A nanobody against a peptidase inhibitor family I36 protein

The starting design is a 125-residue nanobody that sits against strands and neighbouring loops of its target, a peptidase inhibitor family I36 protein from Pseudonocardiaceae. All structures and binding outcomes here are computed, not measured, and may be mistaken.

Target sequence: MRKNVMRALTAAGTAIAAIGLSMTPADAATGWDRCPNTYFCLFSGANGQGTIAYFHVGSPNLAGQGIDNAATSFWNRTVDNAFSLCDGYNGLEPHLTSVFFGAKGNLDPSVDNRASSVVQGPFNCHY

Starting design: QVQLVESGGGSVQAGGSLRLSCVASGDTGADFIMGWFRQAPGKEREGVAALGLRRGKPYYADSVKGRFTVSLDNAKNTVYLQMNSLKPEDTALYYCAAFGLVRTSSGQLYQKEYWGQGTQVTVSA

Modelled complex:
Amino acid sequence: MRKNVMRALTAAGTAIAAIGLSMTPADAATGWDRCPNTYFCLFSGANGQGTIAYFHVGSPNLAGQGIDNAATSFWNRTVDNAFSLCDGYNGLEPHLTSVFFGAKGNLDPSVDNRASSVVQGPFNCHY
Amino acid sequence: QVQLVESGGGSVQAGGSLRLSCVASGDTGADFIMGWFRQAPGKEREGVAALGLRRGKPYYADSVKGRFTVSLDNAKNTVYLQMNSLKPEDTALYYCAAFGLVRTSSGQLYQKEYWGQGTQVTVSA
Repeated sequence: MRKNVMRALTAAGTAIAAIGLSMTPADAATGWDRCPNTYFCLFSGANGQGTIAYFHVGSPNLAGQGIDNAATSFWNRTVDNAFSLCDGYNGLEPHLTSVFFGAKGNLDPSVDNRASSVVQGPFNCHY
Repeated sequence: QVQLVESGGGSVQAGGSLRLSCVASGDTGADFIMGWFRQAPGKEREGVAALGLRRGKPYYADSVKGRFTVSLDNAKNTVYLQMNSLKPEDTALYYCAAFGLVRTSSGQLYQKEYWGQGTQVTVSA
């Protein structure tokens, strides 16, 4: 056990399969370029670092992408869309902020680590 | 660094019209988005309309489409909200807001939001 910690544990335990092979972990360290063109991307770290999630239309529950209450930076690579970051699940209010096409940067500290859903449209969180 | 001042609010009967103005001063940058939000008593603030200072199609909330028009006068750094066919449900405090990216000295970009103090719109039945 004390042997080679990095060998199997991380790699296979839970099929974090990505484990040895997924290569994704290495890319996760590099930041912004992981955001596919034409997508809206959220990142759990500043400056495109950490876990990435990306969407064409949004997500009713960011836990499904592993980024609930964790979004810290964004890049909206869509041509002409905007997205609402909502504090509740399923687009539920309060509206945290809107991210318009082309915007790339960090969330203001007042809304950092709060989003639980993403809705297409700049004003579409519901109460 | 950006100051927003709204004007044009007031009282009007249902079916009437008002035009709100928002004058921006300071460093607004060419890629800022400006828009209008409103808050009625006892309700959460909601978005009404927005547009980019450079380019882009205007955005409207479903409840105001066809009745409200957002527009920009770049020469005056002023965003307008033309409100037609007003309903009592449009009664609210209307805020101008601006969203833009600001680069820090370390080169990082942060989205900043700037808000005006609001202008009251009251629509009587």

Numbering runs sequentially along each chain, not by an antibody scheme. The binder's Ile33, Phe37, Ala50 and Tyr59 cover a hydrophobic patch formed by the target's Phe100, Pro122 and Phe123. In the binder's CDR3 loop, Leu101 rests on target Phe74, Ala103 and Lys104, while Leu109 and Gln111 pair backbones with target Asn106. Binder Gln111 and Glu113 hydrogen-bond to target Thr97, and binder Lys112 forms a salt bridge with target Asp108. Each round edits the best design so far and is compared with it.

Q: What does the binder edit Tyr110Gln do in CDR3?

A: Computed binding goes down. The tyrosine lies against target Asn106, and with glutamine no reliable pose emerges. A flexible amide may be a poor substitute for a flat ring beside the paired backbones. The edit is dropped.

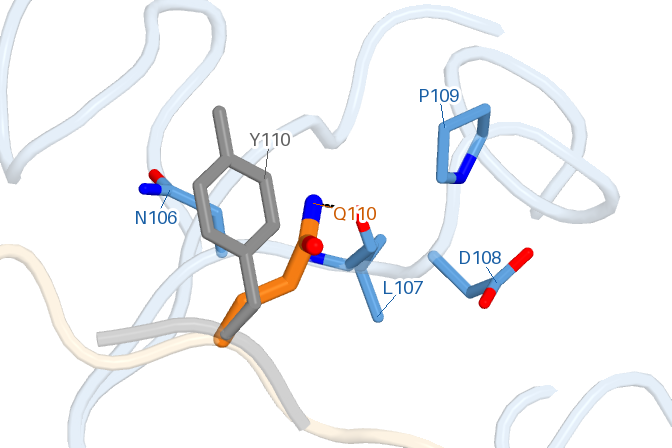
Tyr110Gln near target Asn106 and Asp108, with the old side chain gray, the new one orange and target residues blue. In every panel, a dashed line is a polar contact in that particular model; the text follows the consensus of the predictions, so the two can differ.

Q: How does the binder fare with Tyr59Trp in CDR2 and Phe99Leu in CDR3?

A: Computed binding falls sharply, and both edits are discarded. Tyr59 hydrogen-bonds to the backbone of target Asp80 and packs against Phe100 and Pro122, whereas binder Phe99 only grazes the target. Tryptophan is bulkier than tyrosine and lacks its hydroxyl, which may matter, but the variant's pose is uncertain and either edit could be responsible.

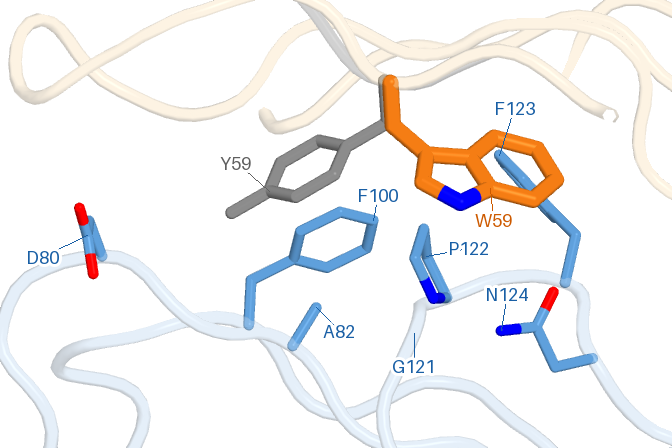
Tyr59Trp overlaid on the earlier pose, near target Asp80, Phe100 and Pro122.

Q: What follows from Ala50Pro in CDR2 with Leu109Arg in CDR3?

A: Computed binding goes far down, so neither stays. Ala50 nestles against target Phe100 and Phe123, and Leu109 holds target Asn106 through its backbone. The variant cannot be placed with confidence. Proline could distort the binder's backbone, or arginine could be repelled by target Lys104.

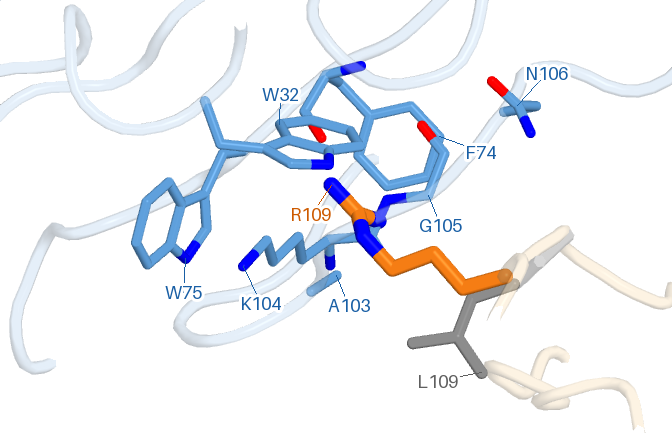
Leu109Arg overlaid on the earlier pose, near target Phe74, Lys104 and Asn106.

Q: What happens when the CDR3 neighbours change together, as Leu109Tyr and Tyr110Thr?

A: There is a large drop in computed binding, and the pair is set aside. Both original residues engage target Asn106, one by backbone bonds and one by packing. Moving the ring one position along may upset this stretch, though no dependable pose is available to show how.

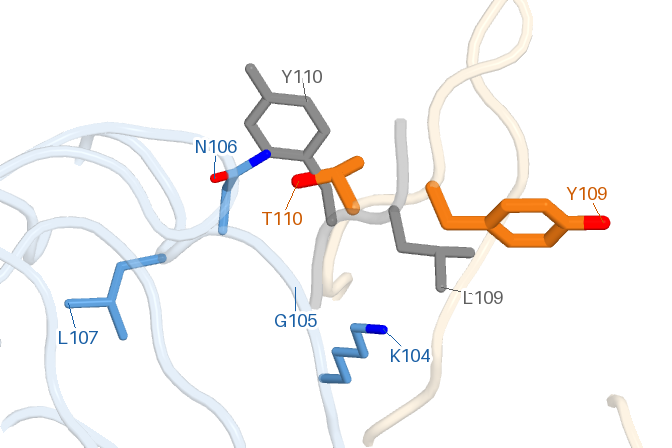
Tyr110Thr and Leu109Tyr overlaid on the earlier pose, near target Lys104 to Leu107.

Q: What is the effect of Phe99Leu with Tyr110Gly, both in CDR3?

A: Computed binding goes down steeply, leaving the starting design in place. Glycine removes the ring that rests on target Asn106 and may loosen the loop, while leucine replaces a ring that only brushes target Thr97, Ser98 and Phe100. No convincing pose results, and the two effects cannot be separated.

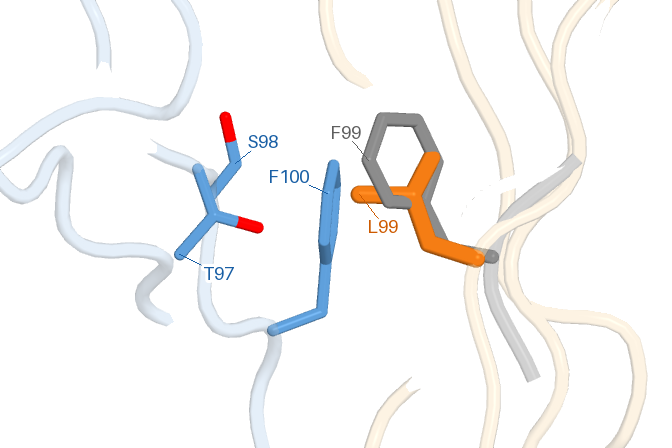
Phe99Leu beside target Thr97, Ser98 and Phe100.

Q: How do Phe99Trp and Gln108Glu in CDR3 perform?

A: Computed binding goes up, and this becomes the best design so far. The larger tryptophan settles against target Ser98 and Phe100. Glutamate packs against target Asn47 and hydrogen-bonds to it, where glutamine made only glancing contact. Either or both may supply the gain, which comes despite binder Leu101 losing touch with target Phe74.

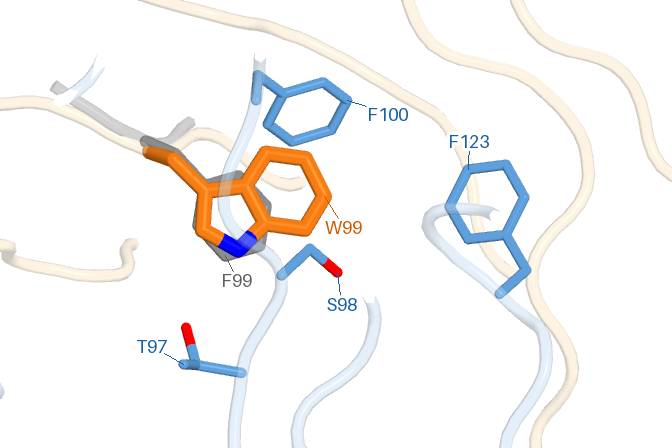
Phe99Trp among target Thr97, Ser98, Phe100 and Phe123.

Q: What comes of Gly56Leu in CDR2 with Leu109Phe in CDR3?

A: Computed binding declines, and neither is kept. Glycine grazes target Phe101, but leucine finds no lasting contact. Phenylalanine preserves the backbone bonds to target Asn106. The contacts explain little, though losing glycine could strain the CDR2 turn.

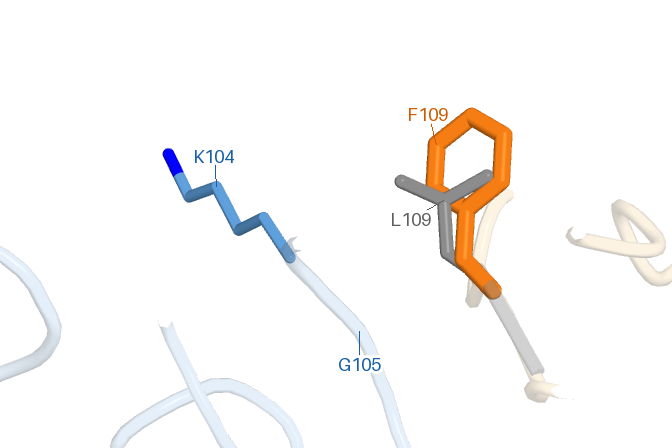
Leu109Phe beside target Lys104 and Gly105.

Q: What does Trp99Gln do in CDR3?

A: Computed binding rises, and glutamine is carried forward alongside Glu108. The tryptophan's packing on target Ser98 and Phe100 gives way to hydrogen bonds with Thr97 and the backbone of Ser98. This single edit suggests that the strand's polar groups are better served by an amide than by a large ring.

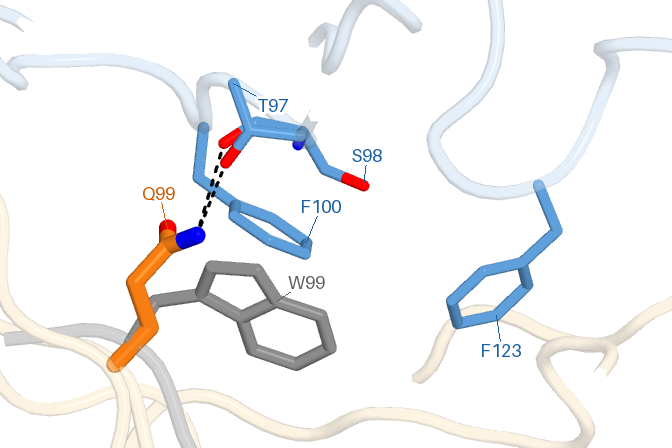
Trp99Gln among target Thr97, Ser98, Phe100 and Phe123.

Q: How does Ala50Leu in CDR2 fare with Leu109Gln in CDR3?

A: Computed binding goes down, so both are dropped. Like alanine, the new leucine touches target Phe100 and Phe123. Glutamine retains the bonds to target Asn106 and adds one to the backbone of Lys104. However, binder Lys57 loses its bond to the backbone of target Asp80, perhaps because extra bulk at position 50 shifts CDR2.

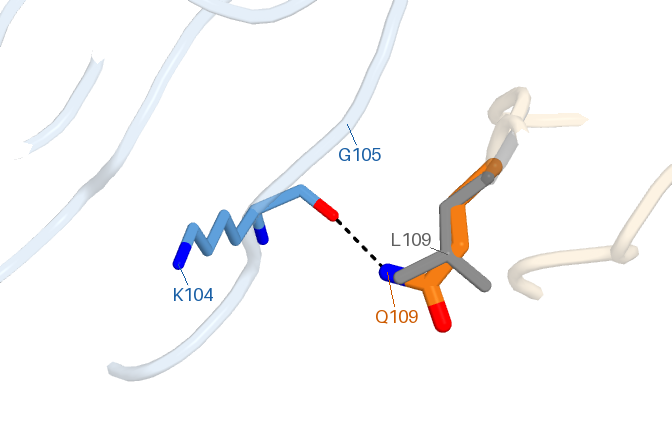
Leu109Gln beside target Lys104 and Gly105.

Q: What happens with Ile33Ser in CDR1?

A: Computed binding plunges, and isoleucine stays. It packs against target Phe100, whereas the serine variant has no trustworthy pose. A small polar side chain probably leaves that ring poorly covered.

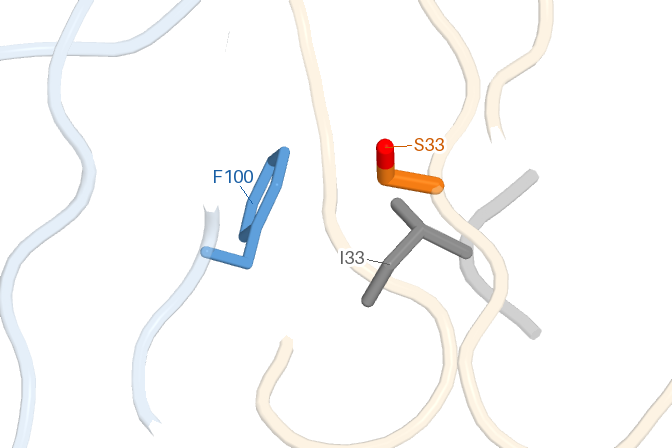
Ile33Ser beside target Phe100.

Q: What is the result of Arg54Ile in CDR2 with Tyr110Val in CDR3?

A: Computed binding weakens, and the pair is rejected. Neither residue at position 54 holds steady contact with the target. Valine touches target Asp108 in place of Asn106, and binder Lys57 loses its bond to the backbone of target Asp80. Removing the tyrosine is the likelier cause, given the first round.

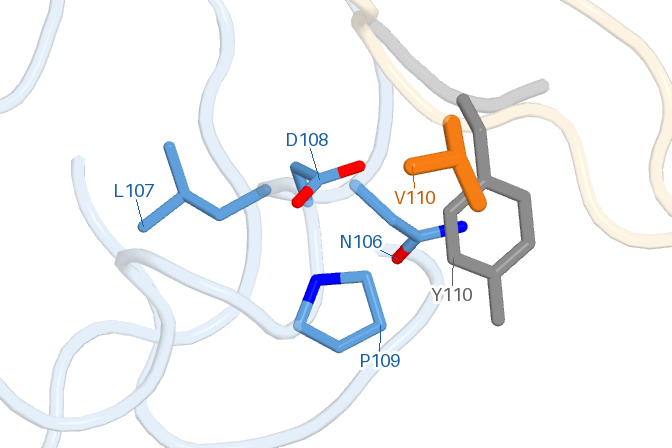
Tyr110Val near target Asn106, Leu107, Asp108 and Pro109.

Q: What about Arg54Ile in CDR2 with Gln111Leu in CDR3?

A: Computed binding is about the same, and the best design so far stands. Position 54 again makes no stable contact. Leucine keeps the packing on target Phe74 and the backbone pairing with Asn106 but gives up hydrogen bonds to Thr97 and Ser98. Those bonds may be dispensable, or hydrophobic burial may offset their loss.

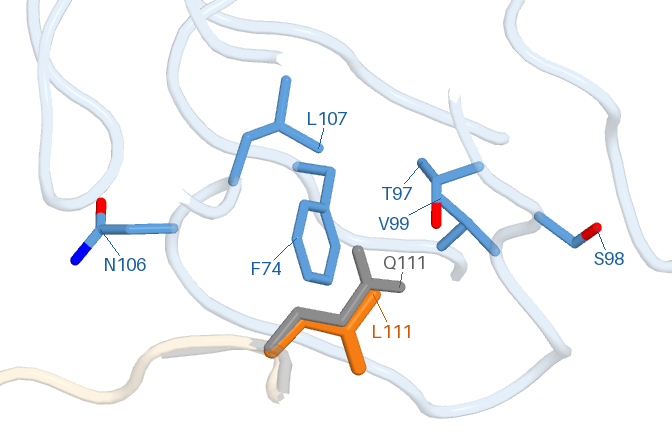
Gln111Leu near target Phe74, Thr97, Ser98 and Asn106.

Q: How does the binder respond to Phe32Val in CDR1 with Gly52Ala in CDR2?

A: Computed binding goes up by a wide margin, and both edits are kept. Alanine's methyl group reaches target Phe101, a contact glycine lacks. Binder Lys57 also gains that ring while losing its bond to the backbone of target Asp80, and binder Arg55 bonds to the backbone of target Val79. CDR2 appears better seated. Neither residue at position 32 steadily touches the target, but valine could help indirectly, so the credit belongs to the pair.

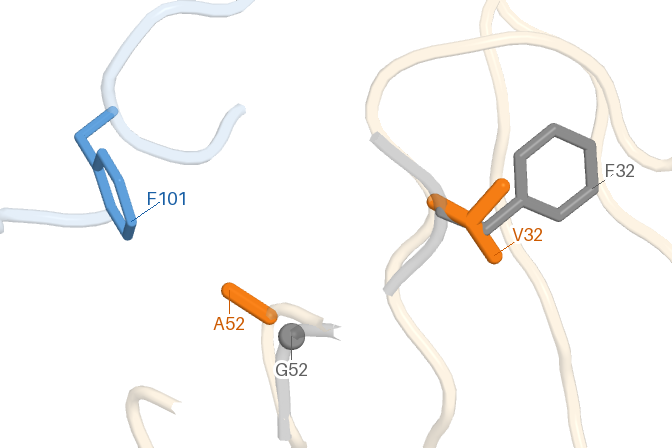
Gly52Ala and Phe32Val with target Phe101.

Q: What does Ile33Phe do in CDR1?

A: Computed binding drops, and isoleucine is retained. Phenylalanine still meets target Phe100, as binder Val32 and Ala52 now do too. Yet binder Tyr59 loses target Phe101, binder Leu101 loses a contact it has regained with target Phe74, and binder Glu44 approaches the like-charged target Glu93. The larger ring seems to shift the whole fit.

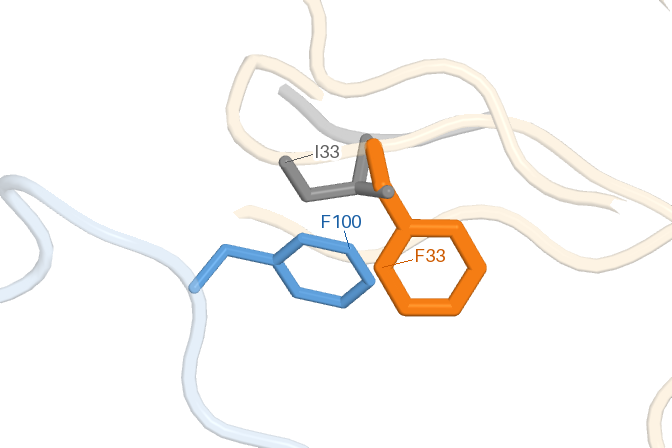
Ile33Phe beside target Phe100.

Q: How does Leu109Gln in CDR3 fare alone?

A: Computed binding holds roughly steady, and leucine stays. Glutamine preserves the bonds to target Asn106 and adds one to the backbone of Lys104, while binder Leu101 trades target Lys104 for Ala103. The extra bond brings no clear benefit. This also points to Ala50Leu as the likelier problem in their earlier pairing, although the background has changed.

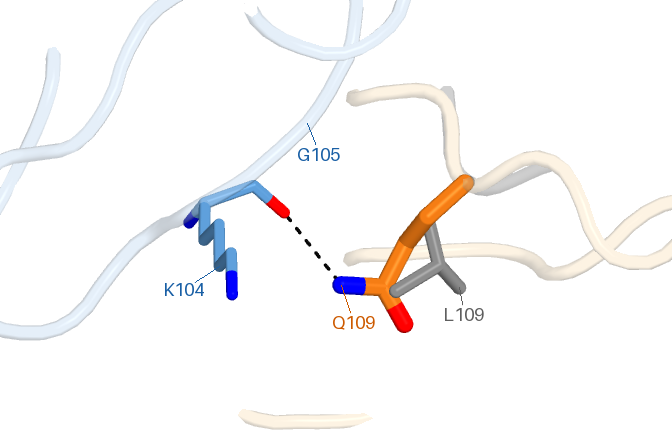
Leu109Gln next to target Lys104 and Gly105.

Q: What follows from Tyr59Glu in CDR2 with Leu109Arg in CDR3?

A: Computed binding goes down heavily, and neither is adopted. Tyr59 by now packs against target Ala82, Phe100, Phe101 and Pro122 and bonds to the backbone of Asp80. Glutamate would put negative charge on that largely hydrophobic surface, beside an aspartate. Arginine may also disturb the pairing with target Asn106, and with no clear pose the cause remains open.

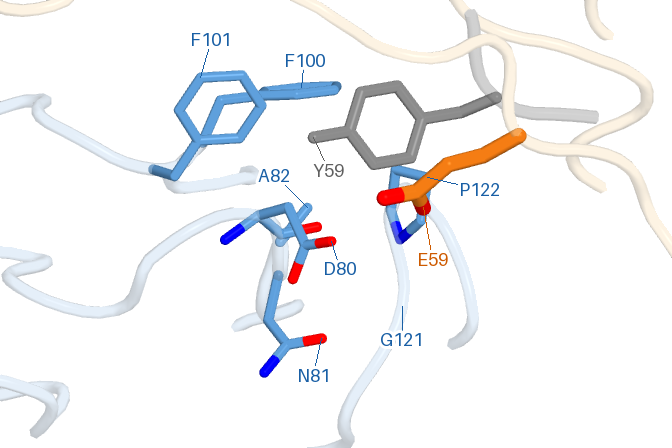
Tyr59Glu overlaid on the earlier pose, near target Asp80, Ala82, Phe100, Phe101 and Pro122.

Q: What is the effect of Arg54Ile in CDR2 with Ser105Gly in CDR3?

A: Computed binding is essentially unchanged, so neither is carried forward. Isoleucine packs against target Phe101, which arginine only skims, and position 105 makes no lasting contact either way. Both positions appear peripheral.

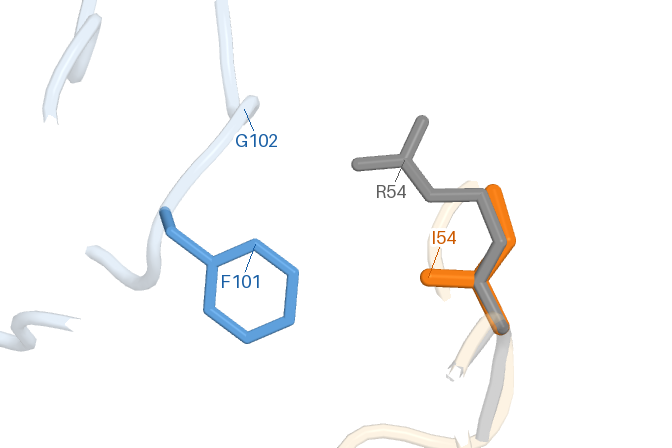
Arg54Ile beside target Phe101 and Gly102.

The best design overall carries Phe32Val, Gly52Ala, Phe99Gln and Gln108Glu. Its computed binding is far above that of the start, and its interface is predicted with confidence.

Final design: QVQLVESGGGSVQAGGSLRLSCVASGDTGADVIMGWFRQAPGKEREGVAALALRRGKPYYADSVKGRFTVSLDNAKNTVYLQMNSLKPEDTALYYCAAQGLVRTSSGELYQKEYWGQGTQVTVSA

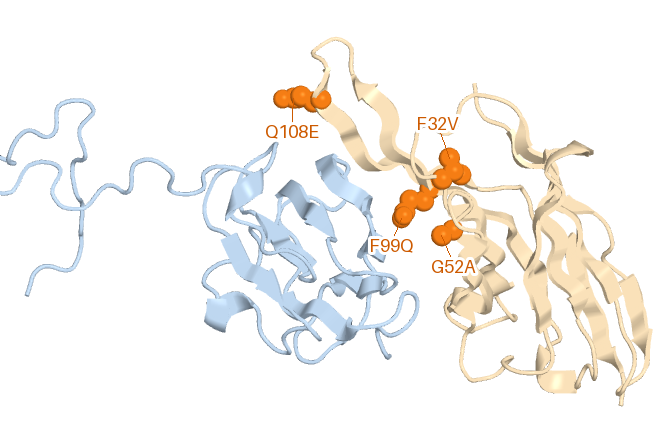
The final complex, with the target pale blue, the binder pale orange and side chains that differ from the start as orange spheres.

On the target's aromatic patch of Phe100, Phe101 and Phe123, the predictions favor closely sized hydrophobic side chains. Binder position 33 does best with isoleucine, as serine seems too small and polar and phenylalanine too large. They also favor keeping binder Ala50 and Tyr59, whose replacements fared badly in paired edits, and taking Ala52 together with Val32.

Along the target's polar strands and loops, the predictions favor binder Gln99 for hydrogen bonds to target Thr97 and Ser98. Binder Glu108 facing target Asn47 is plausible but never tested alone. The backbone pairing of binder positions 109 and 111 with target Asn106 appears worth preserving, with Tyr110 between them. Either leucine or glutamine seems acceptable at 109 and 111, and position 54 looks tolerant. The changes to avoid, by these predictions, are replacing binder Ile33 or Tyr110 and, less certainly, adding bulk or proline at 50, tryptophan or negative charge at 59, leucine at 99, or arginine at 109.